# Mutating a minibinder against BH2997

The target was the BH2997 protein from *Halalkalibacterium halodurans*.

Target sequence: MDVSFVRDYINLVDHLSDALLLVDKTYEFIGMSAEEWGRLSSQEKRGYLQTMADDVIYALGAMQKVRVGESIISYEHQAQAIIVNSANDVAHVIRLK

Starting binder: SFFFLLVFRLYERNGGDLIKPFRQMVKQMKYWKEDAESEEELRRLKEMFKEQVEALLAVAKEEDKEEILRELEEFMR

A model of the two together, with the target as the first chain:
Amino acid sequence: MDVSFVRDYINLVDHLSDALLLVDKTYEFIGMSAEEWGRLSSQEKRGYLQTMADDVIYALGAMQKVRVGESIISYEHQAQAIIVNSANDVAHVIRLK
Amino acid sequence: SFFFLLVFRLYERNGGDLIKPFRQMVKQMKYWKEDAESEEELRRLKEMFKEQVEALLAVAKEEDKEEILRELEEFMR
Repeated sequence: MDVSFVRDYINLVDHLSDALLLVDKTYEFIGMSAEEWGRLSSQEKRGYLQTMADDVIYALGAMQKVRVGESIISYEHQAQAIIVNSANDVAHVIRLK
Repeated sequence: SFFFLLVFRLYERNGGDLIKPFRQMVKQMKYWKEDAESEEELRRLKEMFKEQVEALLAVAKEEDKEEILRELEEFMR
């Protein structure tokens, strides 16, 4: 694996983490209550969201769609994009480029 | 394995207890199992779970292994 693939992956994780920040109840993925999550700093939340994004990307290798909190995250092969769909928000499209 | 990262992060938060993060992982994986849309997706999910369990068994306490193996057996059905 060369350096450009590592950087592309890091960017994907960052973009997916940003999308997951906007999703309701993502903390249930890691077994936290809303209260526990609310006490975290922005930096602590980012760390957990990056770890969740990493796990989601891995799971999308097995499943076309996965639930995280109140969202459904899917991989659209022809568009080469991850779609984050939430009932309360506009779909976020994350291109793999 | 990328589930190792989440399990590791929760392990640190829970004072070095591996079994609680494992139980949370199983809960989430069971939701995804319910959502599988084909036999192929189900098979791939089962293989992914098995790989995570094998990695966890390499470091798990002896007293936790029976629960971990029981969860694996149930998930693979």

Every structure and binding outcome here comes from prediction, and nothing was measured.

## R9→Y/Q24→N

The predicted consequence of the binder mutations R9→Y/Q24→N was a gain in binding over the starting design. In the first helix, Y9 kept arginine's contacts with target G47 and Y48 and added T51, perhaps because a flat ring covers that surface better. In the second helix, the shorter N24 traded hydrogen bonds to the target backbone at E28 and F29 for one at I30. Either mutation could have been responsible, and this mutant became the current lead.

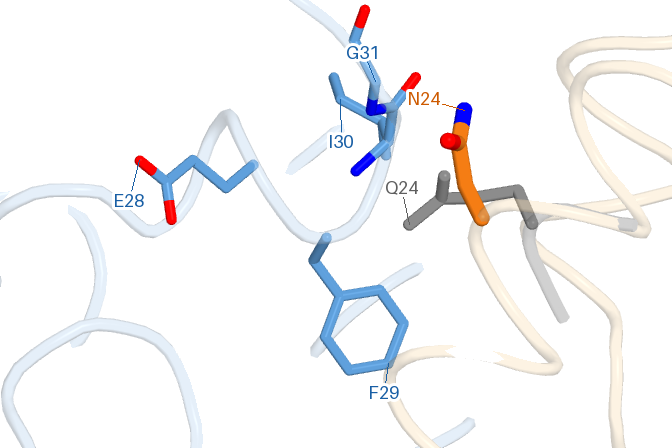
Q24→N beside target E28, F29, I30 and G31, with the old side chain in gray, the new one in orange and target residues in blue. The close-ups each come from a single predicted structure, whose polar contacts are dashed; the discussion ignores those that don't recur across predictions.

## L6→I/D35→L/R44→K

Predicted binding with L6→I/D35→L/R44→K improved. I6 stayed against target I30, T51 and M52 but let go of F29, which binder F4 picked up. L35 replaced a salt bridge to target R67 with packing against V66, R67 and I72, suggesting that this spot welcomes a hydrophobic side chain. K44 still touched target A62 but lost arginine's hydrogen bond. Binder N24 also moved its hydrogen bond to the target's F29 backbone. All three mutations were carried forward, their separate effects unknown.

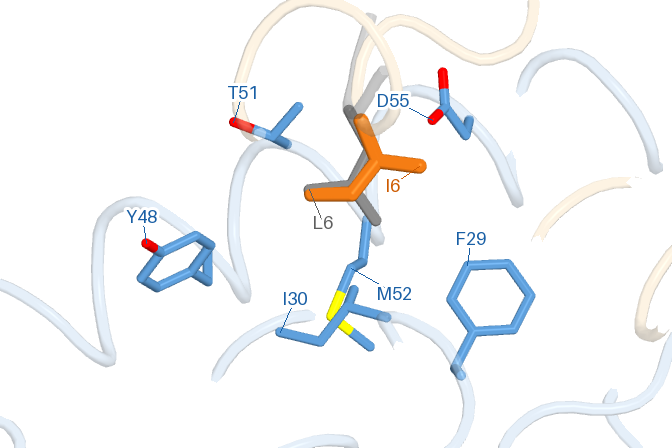
L6→I among target F29, I30, Y48, T51, M52 and D55.

## W32→L/E37→D/E41→D

In the models, W32→L/E37→D/E41→D appeared to compromise binding severely, and no reliable complex emerged. In the current lead, W32 lay across target F29, A59, V66 and R67 and hydrogen-bonded to the R67 backbone. Leucine is smaller and has no side-chain donor. E37 formed a salt bridge with target K65, and E41 bonded to the Q64 backbone; the shorter aspartates may have fallen short of both.

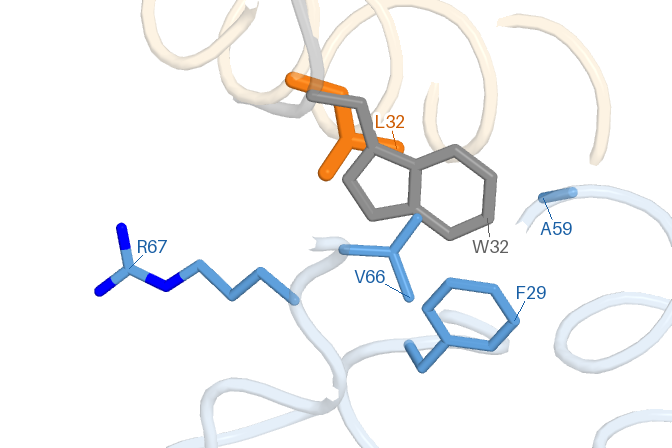
W32→L laid onto the earlier pose, with target F29, A59, V66 and R67.

## F3→L/Q28→H

Introducing F3→L/Q28→H brought a decline in predicted binding. The binder also sat differently. Q28 had touched target F29 and bonded to the E28 backbone, whereas H28 bonded to D55 and contacted F29, I30, T51 and M52, largely the patch binder I6 had occupied. Near the N-terminus, L3 kept target Y58 but lost A59. The extra contacts of H28 thus belonged to another arrangement altogether.

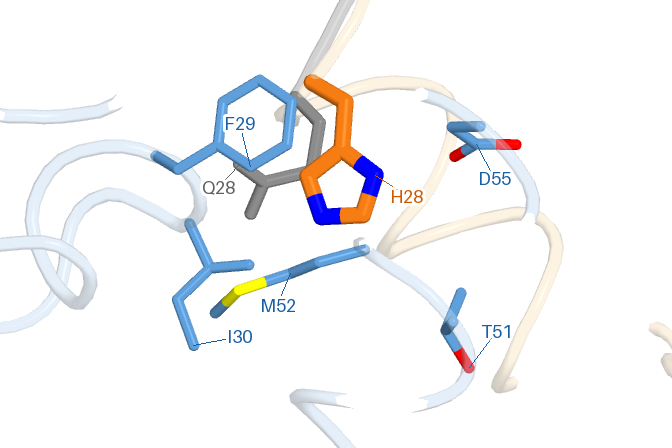
Q28→H with the old binder laid onto the new pose, beside target F29, I30, T51, M52 and D55.

## I6→W/W32→F

For I6→W/W32→F, the computed result was a large loss, with no dependable pose. Tryptophan may have been too bulky for the space I6 filled against target I30, T51 and M52. At position 32, phenylalanine kept an aromatic ring but gave up both area and the indole NH that can bond to the target's R67 backbone.

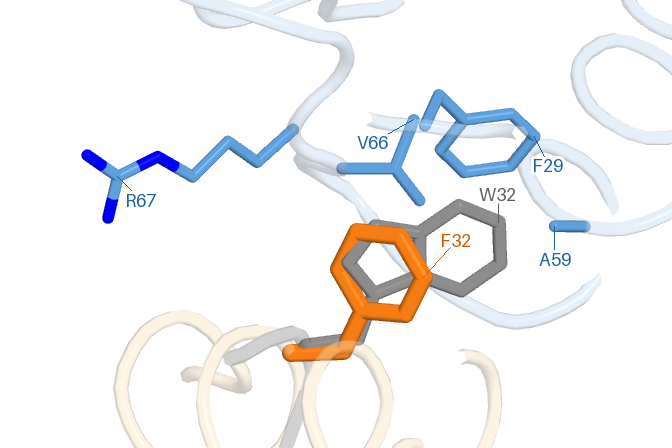
W32→F laid onto the earlier pose, with target F29, A59, V66 and R67.

## F4→N/L5→K/W32→E

Expected binding with F4→N/L5→K/W32→E worsened sharply, and the complex could not be modelled with confidence. F4 had touched target F29, and both F4 and L5 had backbone hydrogen bonds to target D55. The mutant made three hydrophobic positions polar, and putting a carboxylate against target F29, A59 and V66 was probably costly.

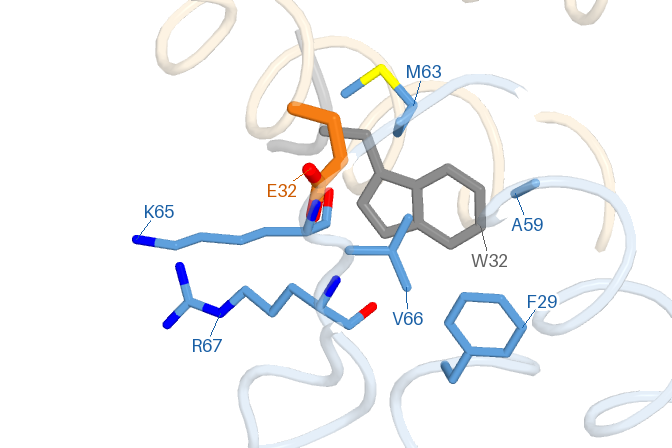
W32→E laid onto the earlier pose, with target F29, A59, M63, K65, V66 and R67.

## N24→D/Q28→I

According to the predictions, N24→D/Q28→I greatly weakened binding. D24 lost the hydrogen bond to the target's F29 backbone and only grazed I30 and G31. I28 still touched F29 but dropped the bond to target E28. Neither new side chain can normally donate a hydrogen bond to a backbone carbonyl, which may explain the loss.

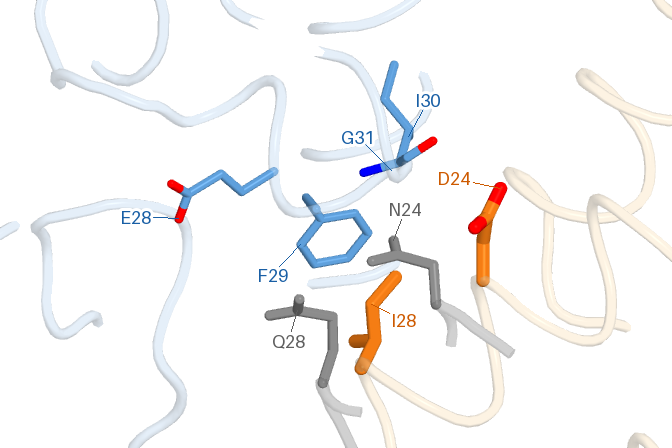
N24→D/Q28→I beside target E28, F29, I30 and G31.

## Y31→I/L56→S

Adding Y31→I/L56→S yielded an improvement in modelled binding. I31 rested against target R67 as tyrosine had, and position 56, in the third helix, had no lasting target contact before or after. The N-terminus did rearrange: binder F2 gained a backbone hydrogen bond to target Y58, and F4 moved from F29 onto D55 and Y58 as F3 withdrew. The mutated residues' own contacts did not explain the gain. This mutant became the current lead.

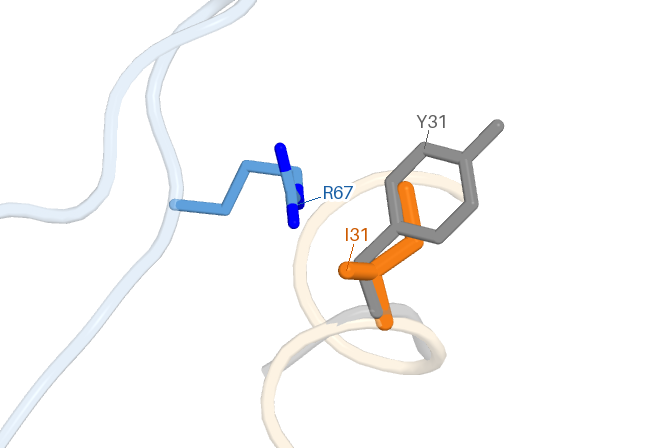
Y31→I next to target R67.

## W32→Y/L35→F

The predicted effect of W32→Y/L35→F on complex formation was a large loss. Y32 held on to target A59 and V66 but lost F29 and R67, including the backbone hydrogen bond. F35 shifted from target V66 to K65, R67 and I72. Every replacement of W32 had now fared badly, which suggested that the whole indole mattered, though none came alone.

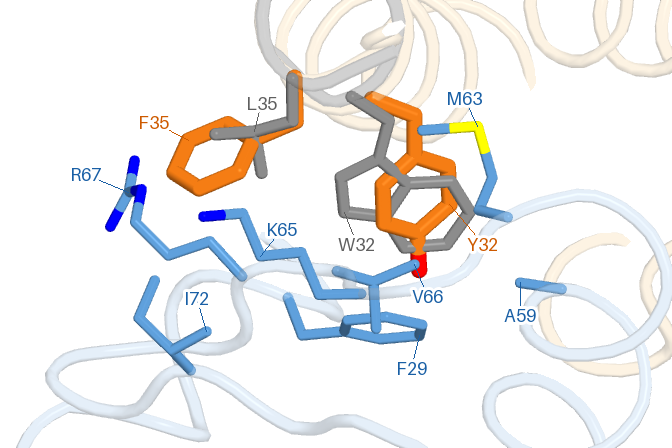
W32→Y/L35→F with target F29, A59, M63, K65, V66, R67 and I72.

## N24→D/E37→H

Predicted binding with N24→D/E37→H worsened. D24 stayed against target G31 but again lacked the hydrogen bond to F29. In the loop after the second helix, H37 gave up the salt bridge to target K65 and merely brushed Q64. New hydrogen bonds from binder R13 and Q28 apparently did not compensate.

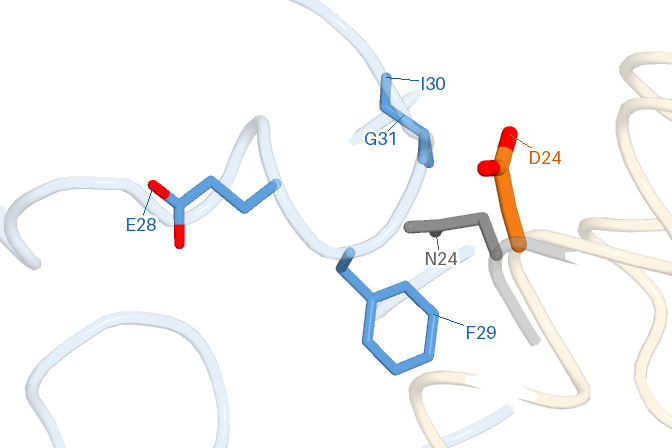
N24→D beside target E28, F29, I30 and G31.

## S1→N/L5→A

In the calculations, S1→N/L5→A appeared to reduce binding. S1 had rested on target Y58, while N1 hardly reached D55. A5 kept the backbone hydrogen bond to target D55 but lost leucine's contact with D54. Binder F2 lost its bond to Y58 too, so the N-terminus may have been less well seated.

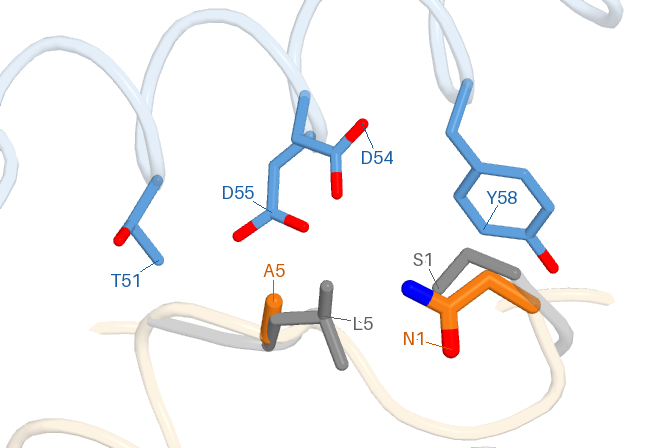
S1→N/L5→A near target T51, D54, D55 and Y58.

## I6→R/E37→Y

With I6→R/E37→Y came a steep decline in expected binding and no trustworthy pose. Arginine brought length and charge to the site against target I30 and M52. Like tryptophan, it may simply not have fitted where leucine and isoleucine did. Y37 also removed the charge that had paired with target K65.

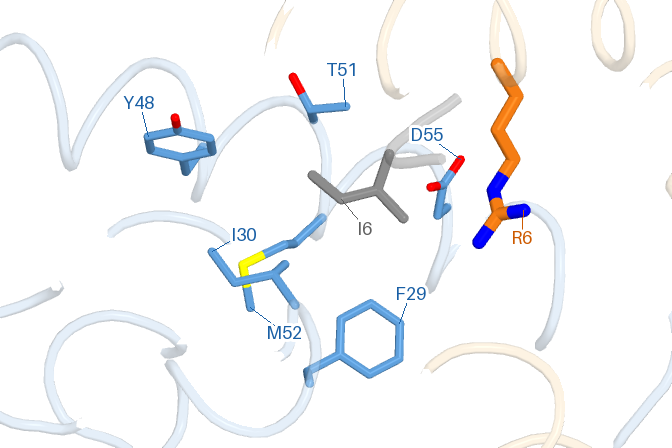
I6→R laid onto the earlier pose, with target F29, I30, Y48, T51, M52 and D55.

## E37→N/E41→Y

The modelled outcome of E37→N/E41→Y was a large loss of binding. N37 touched target Q64 in place of the K65 salt bridge. In the third helix, Y41 lay against target A62, M63 and Q64 but lacked glutamate's hydrogen bond to the Q64 backbone. Binder A36 lost target M63 as well. Broader packing seemed a poor substitute for specific polar contacts on this loop.

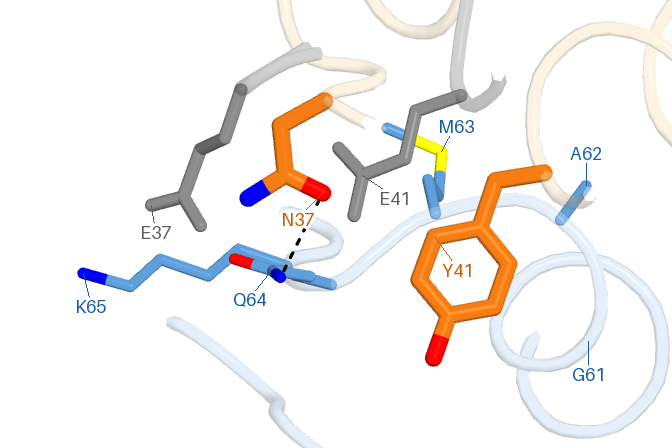
E37→N/E41→Y along target G61, A62, M63, Q64 and K65.

## F3→Y/L5→V

Predicted binding with F3→Y/L5→V held about level. Y3, like F3, only skimmed target D55 and Y58. V5 swapped a contact with target D54 for one with T51 and kept the backbone hydrogen bond to D55. Both positions seemed to tolerate conservative changes, and the current lead stayed as it was.

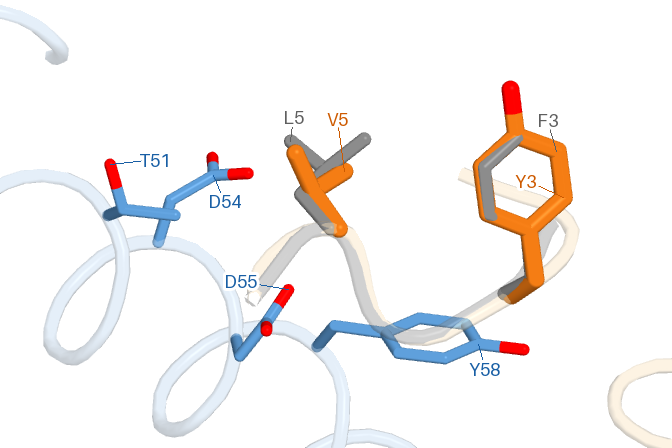
F3→Y/L5→V near target T51, D54, D55 and Y58.

## L35→H/A36→V

Going by the models, L35→H/A36→V compromised binding badly. H35 left target V66 and made only glancing contact with K65 and R67. V36, though larger than alanine, scarcely touched target M63. A polar ring and a branched loop residue may have kept this corner of the binder from settling against the target.

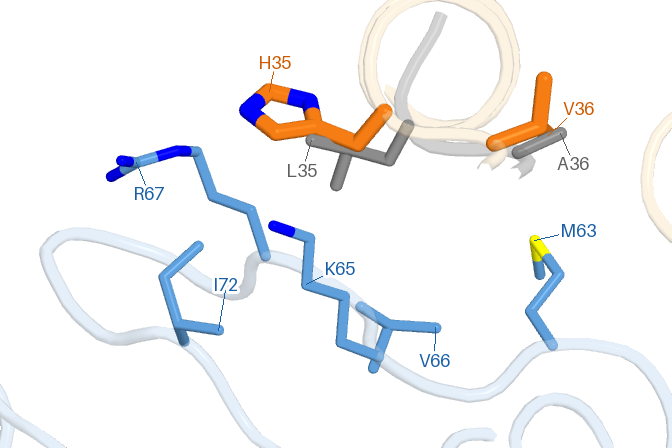
L35→H/A36→V with target M63, K65, V66, R67 and I72.

## L10→Q/E41→F

Introducing L10→Q/E41→F produced a large drop in predicted binding, leaving no reliable pose. L10 had packed against target I30 and Y48, a hydrophobic surface that probably suits an amide poorly. F41 had no side-chain group able to replace glutamate's bond to the target's Q64 backbone.

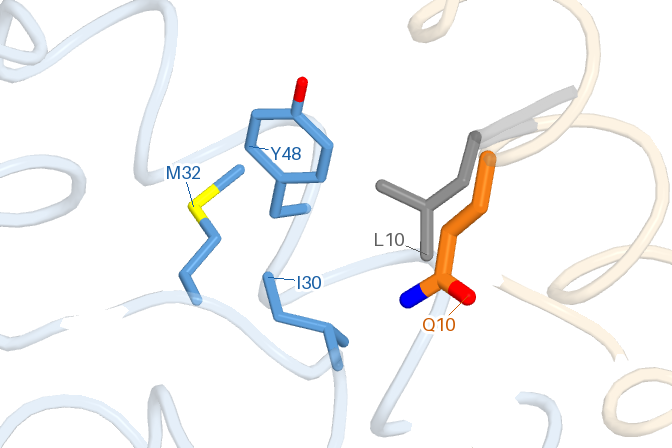
L10→Q laid onto the earlier pose, with target I30, M32 and Y48.

## The best design

The best design was the Y31→I/L56→S mutant, which also carried R9→Y/Q24→N and L6→I/D35→L/R44→K. Its modelled interface was confident, and its predicted binding was far better than the starting design's.

Final binder: SFFFLIVFYLYERNGGDLIKPFRNMVKQMKIWKELAESEEELRKLKEMFKEQVEASLAVAKEEDKEEILRELEEFMR

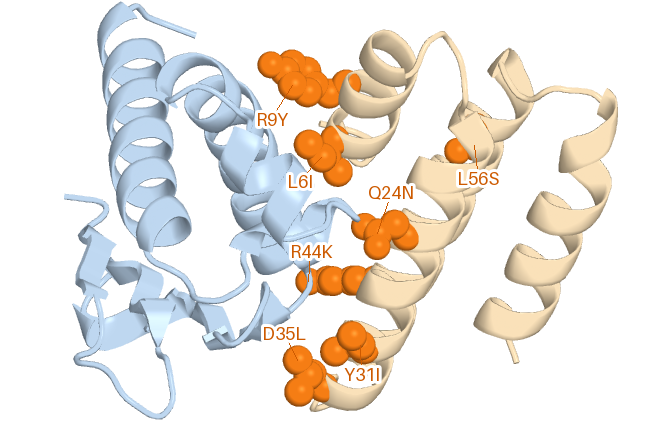
The final complex, with the target in pale blue, the binder in pale orange and side chains that differ from the start as orange spheres.

## What this target wants

Every mutant combined changes, so the preferences at single positions are inferences. The predictions favored two hydrophobic anchors. One was binder W32, spanning target F29, A59 and V66 and bonding to the R67 backbone, with L35 and a small A36 alongside. The other was the first helix, with a medium aliphatic residue at 6, tyrosine at 9 and leucine at 10 covering target I30, Y48, T51 and M52.

Around these, the models preferred amides at binder 24 and 28, near the target's E28–G31 backbone, and glutamates at 37 and 41, reaching target K65 and the Q64 backbone. They also kept the binder's N-terminal backbone bonded to target D55 and Y58, while allowing conservative changes at 3 and 5.

The predictions argued against replacing W32, putting a bulky or charged residue at 6, making 10 polar, placing aspartate at 24 or a ring at 35, and exchanging either glutamate for a shorter or aromatic side chain.